A protein surface built largely from β-strands poses an awkward chemical problem: a binder has to cover its greasy side chains while leaving the neighbouring charges and backbone groups with partners or with water. This site on S-ribosylhomocysteine lyase from Borreliella afzelii presents just that mixture to an 84-residue helical minibinder. All the structures and binding effects described here are computed, not measured.

The target sequence: MKKITSFTIDHTKLNPGIYVSRKDTFENVIFTTIDIRIKAPNIEPIIENAAIHTIEHIGATLLRNNEVWAEKIVYFGPMGCRTGFYLIIFGNYESKDLIDLISWLFSEIVNFSEPIPGASHKECGNYKEHNLDMAKYESSKYLQILNNIKEENLKYP

The starting binder: HSDAEELADLRRRARRFRKLFAKTLAEIYEGRKDISGELPDDEAAAVLDRHRDNFSERLLRALLRAALGDRGASIVINAIFRGQ

Predicted structure:
């Protein structure tokens, strides 16, 4: 079993960006795990838990309804270190293939004006831990990186 | 192959998928860099359970059909979402 491992990466040099963290193969199916790195680890403040939770709920809903990618995305969830998200996609992709998807996703979050999906006390065990304003703030900062994306934002150092 | 042999093969392949996916999540999301070899069955199940709300059950089933067929996809989905 062969995979691209992200465990040798010097996180003190990791920029915000979009990276292929690993690829896994099961029989004839390839899964690509994408590192959606919103904050530079150990340099920038981590994303507040309420904002993480808001991005998670809005992002999952948006990805589920994306006409091109919805049928390939099997996982979307926050990193334990709270500097970004992981996305798992059926198929063999490179980080540049995801630029349009990720830019669309965070642009939609920035402009989001509806009730946060799944945020009621009946739908979520911690229904009051959302912060749309901070989710938009973090998303808009990340979009500035994506709008001026360079190779250093697409390849692990 | 008999029906019993086909089912045994399918269960083995479904188990390998669950272990692969659980190991991916444990290493990437939970920061566990010390995993050598396969995860034990109960640990793989626990990892998948912790992350099940981040999966689309419908989409995961559809994608698993491409690898394992309808029956194999059901085995995996039942193990993750129905405690089987």
């Amino acid at each position: 079993m062969k995979k691209i491992t992200s465990f040798t990466i010097d996180h003190t040099k990791l920029n915000p960006g979009i990276y292929v963290s690993r690829k896994d193969t099961f029989e004839n199916v390839i899964f690509t795990t994408i590192d959606i790195r919103i904050k530079a680890p150990n340099i920038e403040p981590i994303i507040e838990n309420a904002a993480i939770h808001t991005i998670e709920h809005i992002g999952a809903t948006l990805l589920r309804n994306n006409e091109v990618w919805a049928e390939k995305i099997v996982y979307f969830g926050p990193m334990g270190c709270r500097t970004g998200f992981y996305l798992i996609i059926f198929g063999n992709y490179e980080s540049k293939d995801l630029i349009d998807l990720i830019s669309w996703l965070f642009s939609e979050i920035v402009n989001f004006s509806e009730p946060i999906p799944g945020a009621s006390h009946k739908e979520c065990g911690n229904y009051k831990e959302h912060n749309l304003d901070m989710a938009k703030y973090e998303s808009s900062k990340y979009l500035q990186i994506l709008n001026n994306i360079k190779e250093e934002n697409l390849k692990y150092p | 192959h008999s029906d019993a042999e086909e089912l045994a093969d399918l269960r083995r392949r479904a188990r390998r998928f669950r272990k692969l996916f659980a190991k991916t999540l444990a290493e990437i999301y939970e920061g566990r860099k010390d995993i050598s070899g396969e995860l034990p069955d109960d640990e793989a199940a626990a990892v998948l359970d912790r992350h099940r709300d981040n999966f689309s059950e419908r989409l995961l089933r559809a994608l698993l059909r491409a690898a394992l067929g309808d029956r194999g996809a059901s085995i995996v989905i039942n193990a993750i979402f129905r405690g089987q």

Each design is built on the baseline, the best binder so far, and compared with it.

Is the K33W/S56W version a better binder than the starting baseline? No, it is predicted to be poorer. Both loop residues previously had little contact with the target. Now W33 rests on target I4 and F7, and W56 on target L63, R64, A70 and I73. However, binder L20 and F21 lose target F26 and I88, so the added bulk may disturb existing packing.

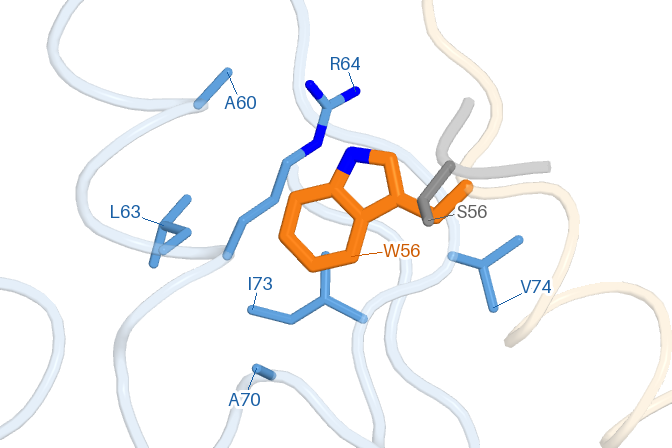
S56W near target L63, R64, A70 and I73, with the old side chain gray, the new one orange and target residues blue. The close-ups each come from a single predicted structure, whose polar contacts are dashed; a bond that most other predictions lack is treated as absent in the text.

Is binding lost with L20N/K33V/L64H? Yes, predicted binding declines sharply, and the binder cannot be placed reliably. Of the three original residues, only L20 has steady contacts, with target M1 and F26. A polar amide probably suits that greasy spot badly, though the other substitutions may contribute.

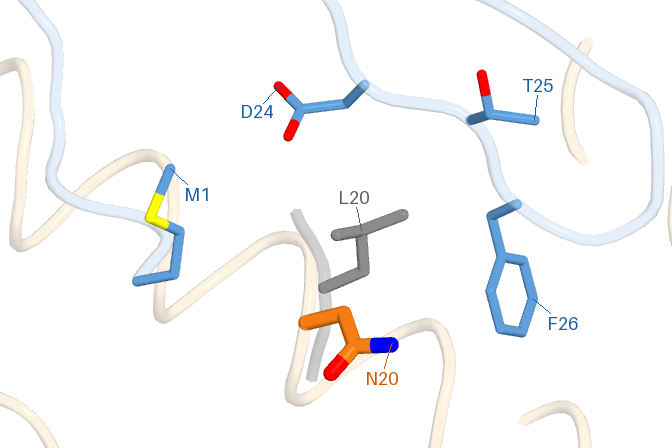
L20N with target M1, D24, T25 and F26.

Tighter or looser binding after N54I/F55Y? Much looser, by prediction, with no trustworthy arrangement of the complex. In the baseline, both residues lie against target Y75, and N54 also hydrogen-bonds to target E56 and the backbone of F76. An isoleucine side chain cannot make hydrogen bonds, a plausible cost that cannot be separated from the effect of F55Y.

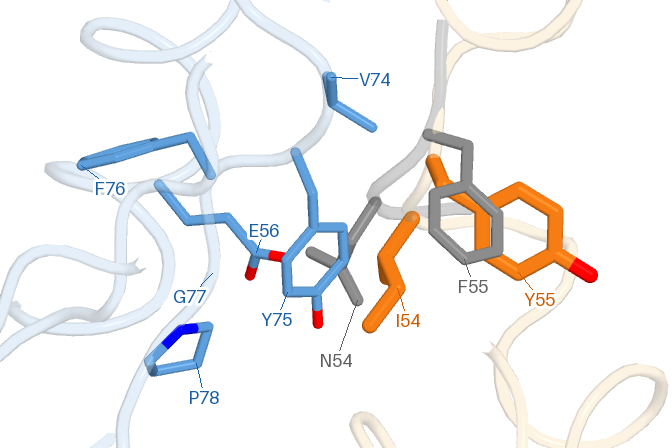
N54I/F55Y with target E56, Y75 and F76.

What does L25M/R58K do to binding? It impairs modelled binding. M25 keeps the leucine's contact with target Y75, while K58 drops the arginine's salt bridge to target E71. The lost charge pair or methionine's greater flexibility could be responsible.

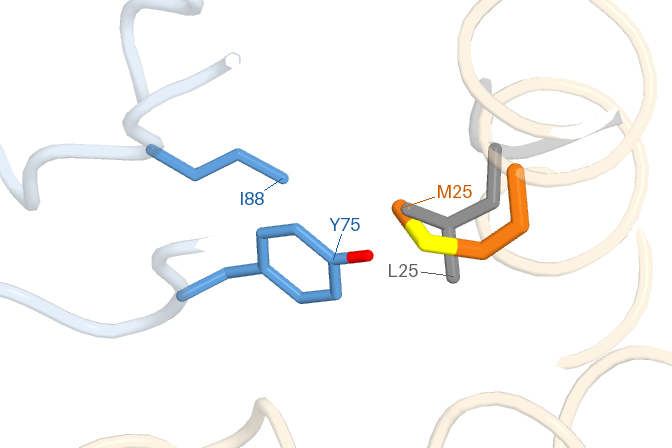
L25M beside target Y75 and I88.

Would R13N/L60N bind any differently from the baseline? Yes, it is expected to bind more weakly. Binder R13 forms a salt bridge with target E27, whereas N13 only grazes target F26. N60 loses the leucine's faint contact with target V74. The whole binder also shifts, making the cause hard to locate.

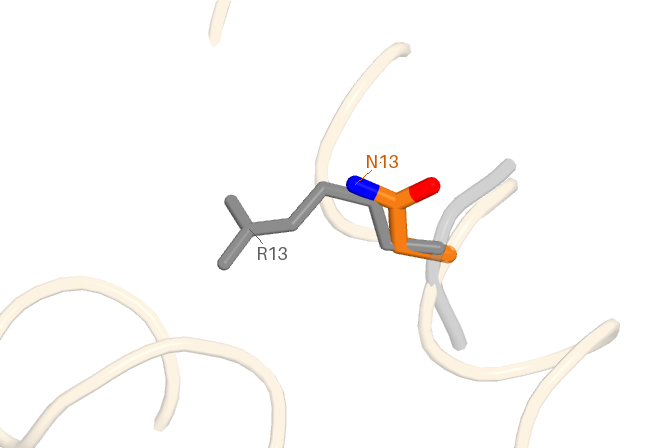
R13N, with the old binder overlaid on the new pose.

Is the Y29V/F55I version a better binder than the baseline? Yes, it is predicted to be far better. Binder Y29 lay against target P78 and M79, while V29 settles on the rings of target Y75 and Y86. I55 keeps the phenylalanine's contact with target Y75. Together, the two branched side chains may fit this aromatic patch more snugly, and both enter the baseline.

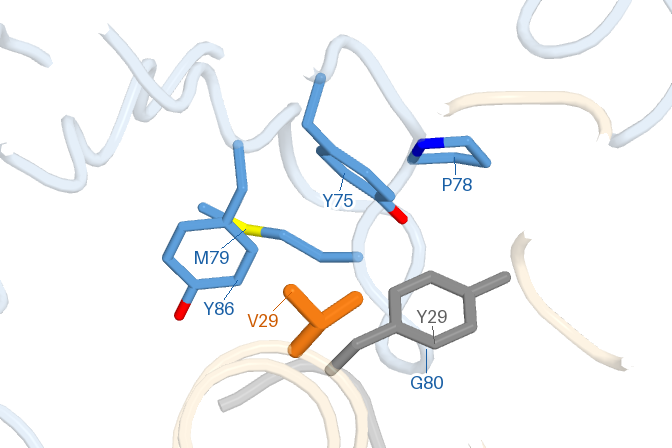
Y29V among target Y75, P78, M79 and Y86.

Is binding lost with H51I/L68T? Yes, computed binding falls steeply. Binder H51 both packs against and hydrogen-bonds to target Y75, which I51 hardly reaches. Likewise, T68 only brushes target F26, where the leucine rested. Loosening the hold on two aromatic residues at once probably explains the drop.

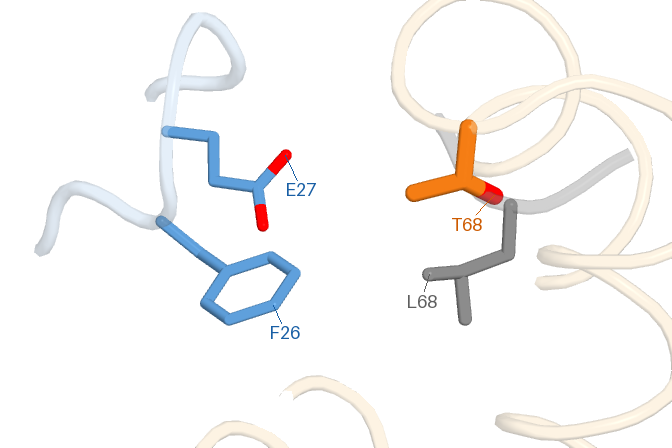
L68T next to target F26 and E27.

Tighter or looser binding after F21I/L59V? Looser, the prediction says. Binder F21 spans target F31 and I88, but I21 reaches only F31. V59 adds target K72 and I73 to the leucine's contact with E71. Those extra contacts may fail to offset the missing ring, or may themselves reflect crowding.

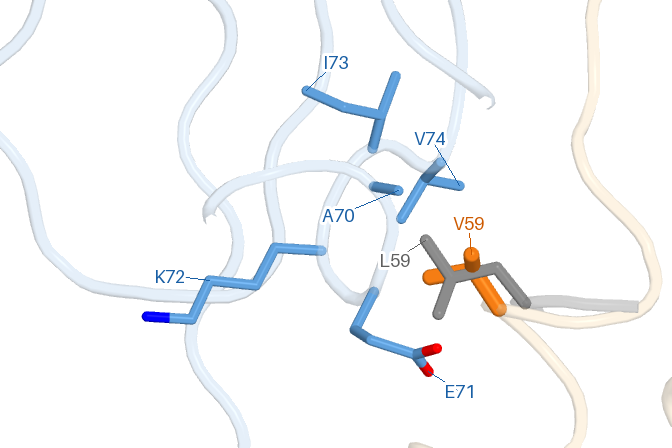
L59V facing target E71, K72 and I73.

What does H51M/A67T do to binding? It weakens predicted binding. T67 keeps the alanine's contact with target F26, adds target V29, and hydrogen-bonds to target E27 and N28. M51, though, gives up the histidine's hydrogen bond and most of its contact with target Y75, a loss that may outweigh those gains.

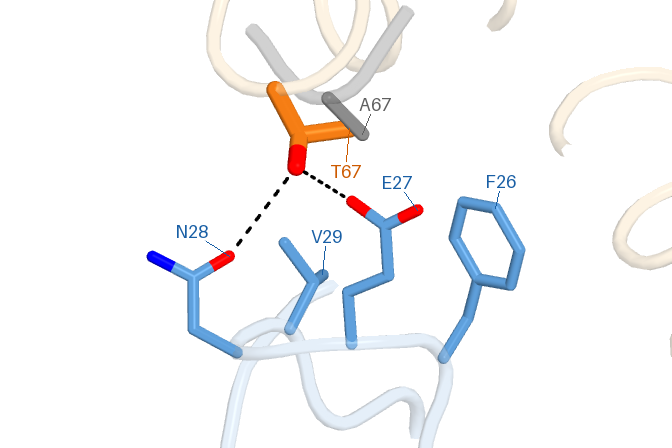
A67T with target F26, E27, N28 and V29.

Would E27Q/K33D/I75L bind any differently from the baseline? Yes, more strongly in the model, so all three substitutions carry forward. Binder Q27 replaces a salt bridge to target R22 with a hydrogen bond, and D33 loses the lysine's packing against target F7. Binder position 75 has no steady target contact before or after. These contacts do not explain the gain.

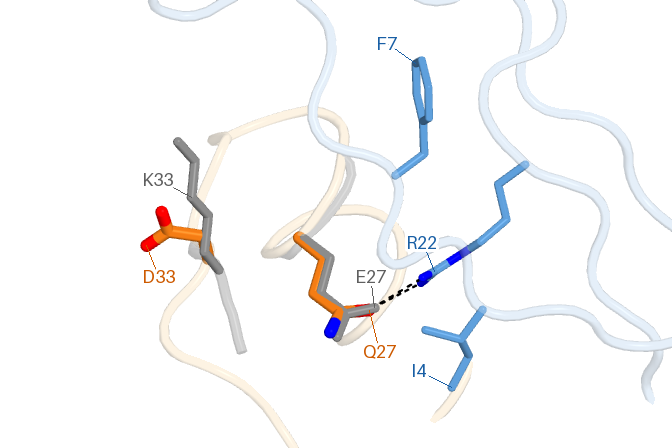
E27Q/K33D near target I4, F7 and R22.

Is the F21Y/D53Q version a better binder than the baseline? No, it is predicted to be far poorer. Y21 keeps target I88 but loses target F31, while neither residue at binder position 53 makes lasting contact. Suspicion falls on the tyrosine, since a hydroxyl is costly to bury among nonpolar groups, but D53Q cannot be excluded.

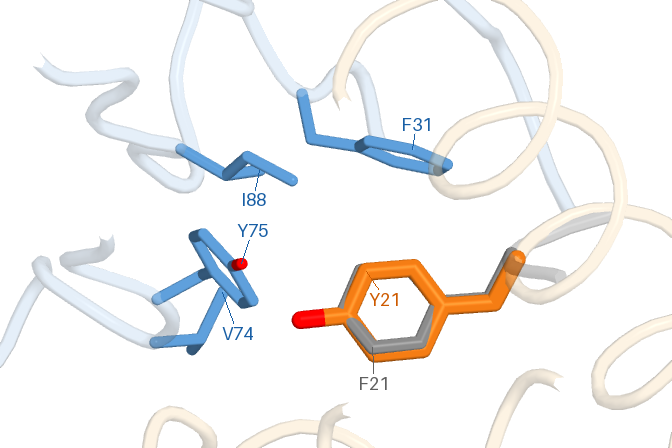
F21Y among target F31, V74, Y75 and I88.

Is binding lost with T24Y/N54L/L64F? Yes, modelled binding declines greatly. Y24 trades the threonine's hydrogen bonds to target R22 and D24 for one to target T33. L54 still touches target E56 and Y75, but the asparagine's hydrogen bonds to target E56 and F76 disappear. F64, replacing a leucine that hardly met the target, reaches target F26, E27, V29 and F31. The extra packing apparently cannot replace the polar links.

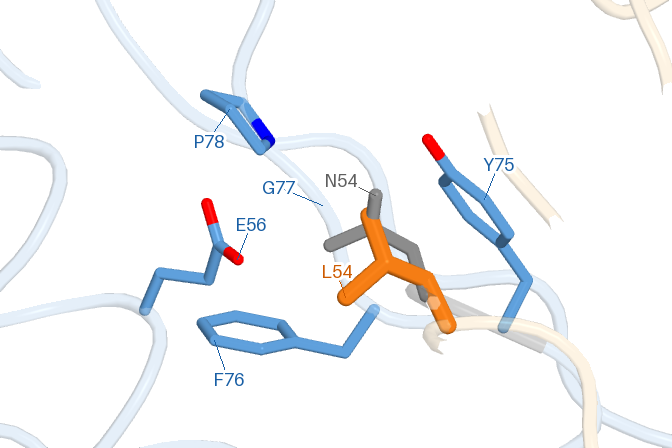
N54L with target E56, Y75, F76 and G77.

Tighter or looser binding after T24I/D33E? Looser, as computed. I24 still lies against target R22 and D24 but cannot hydrogen-bond to them, and E33 gains a contact with target F7. Binder L20 and F21 also lose target F31. Covering two charges with hydrocarbon in place of a hydroxyl is a likely penalty.

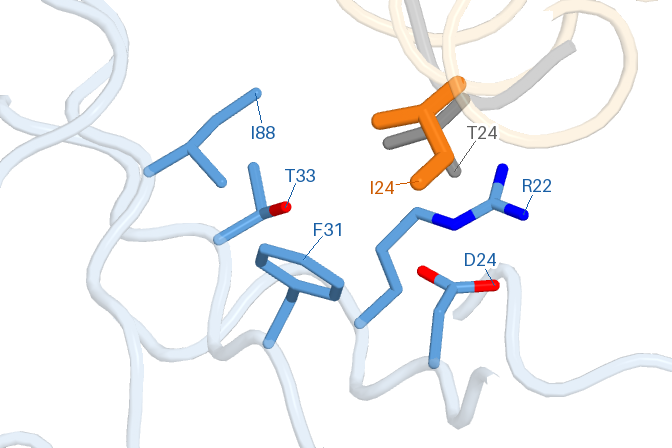
T24I beside target R22, D24 and F31.

What does D33N/L59G do to binding? It greatly enhances predicted binding, and both substitutions join the baseline. Binder position 33 has no steady contact either way. L59 leaned on target E71, whereas G59 just skims the target stretch from A70 to V74. Elsewhere, binder F21 exchanges target I88 for V74, and the backbone of binder D53 gains a hydrogen bond to target R64. Removing the leucine side chain may let the surfaces draw closer, although L59G is not tested alone.

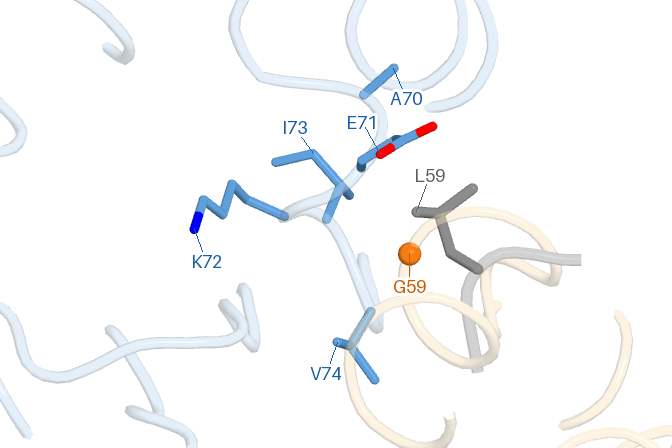
L59G opposite target A70 through V74.

Would V29F/H51F/R58H bind any differently from the baseline? No, predicted binding is essentially the same, and the baseline stays. F29 touches target Y75 and Y86 as the valine does. F51 loses the hydrogen bond to target Y75 but, unlike isoleucine or methionine, keeps the packing, suggesting that a ring is what matters there. H58 gives up the salt bridge to target E71, so that bridge is either dispensable here or compensated.

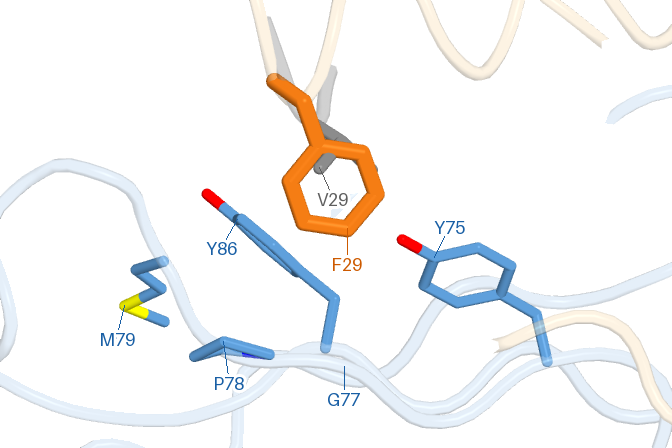
V29F near target Y75, P78 and Y86.

Is the I28V/L60M version a better binder than the baseline? No, they are predicted to be on par, and neither substitution is kept. V28 retains the contacts with target R22 and Y86, and M60 the contact with target V74. Both positions seem to tolerate a modest change in hydrophobic shape.

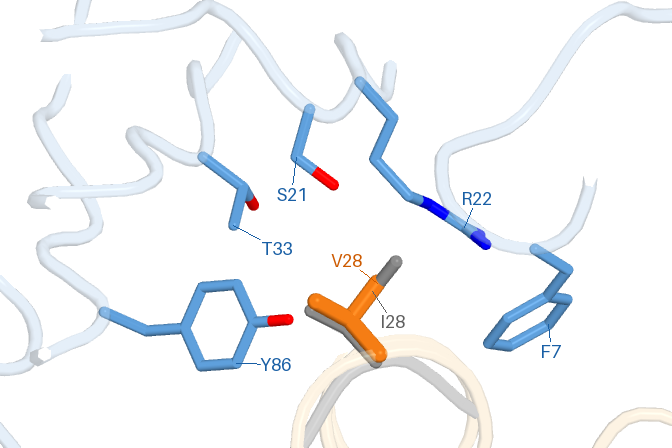
I28V with target F7, R22, T33 and Y86.

The best design overall carries E27Q/Y29V/K33N/F55I/L59G/I75L. It is predicted to bind far better than the starting binder, and its interface is modelled with confidence.

Its sequence: HSDAEELADLRRRARRFRKLFAKTLAQIVEGRNDISGELPDDEAAAVLDRHRDNISERGLRALLRAALGDRGASLVINAIFRGQ

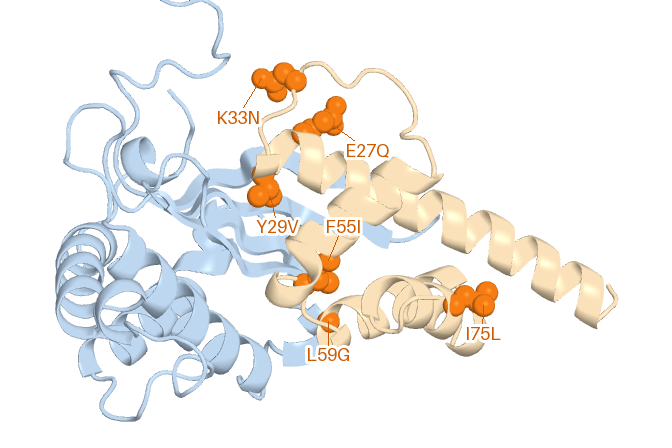
The final complex, with the target pale blue, the binder pale orange and side chains that differ from the start as orange spheres.

What does this target want from a binder? The predictions favor hydrophobic cover for two patches. Binder F17, L20, F21, L63, A67 and L68 cover the region around target F26, V29, F31 and F90, while binder L25, I28, V29 and H51 gather around target Y75 and Y86. Phenylalanine looks preferable at binder position 21, and a flat ring at 51.

They also favor compact polar side chains where the target offers hydrogen bonds: binder T24 at target D24, Q27 at target R22, and N54 at target E56 and the F76 backbone. Binder S56 adds bonds to the backbone of target I73 and V74, with a tiny G59 nearby. Salt bridges join binder R13 and R16 to target E27, and binder R58 to target E71.

Because the substitutions come in groups, these preferences remain inferences. On the binder, the predictions argue against greasy or bulky replacements at 24 and 54, added polarity at 20, 21 and 68, and paired tryptophans in the loops. Several designs gain contacts and still fare worse, so new packing seems a poor trade whenever it costs the hydrogen bonds and aromatic contacts already in place.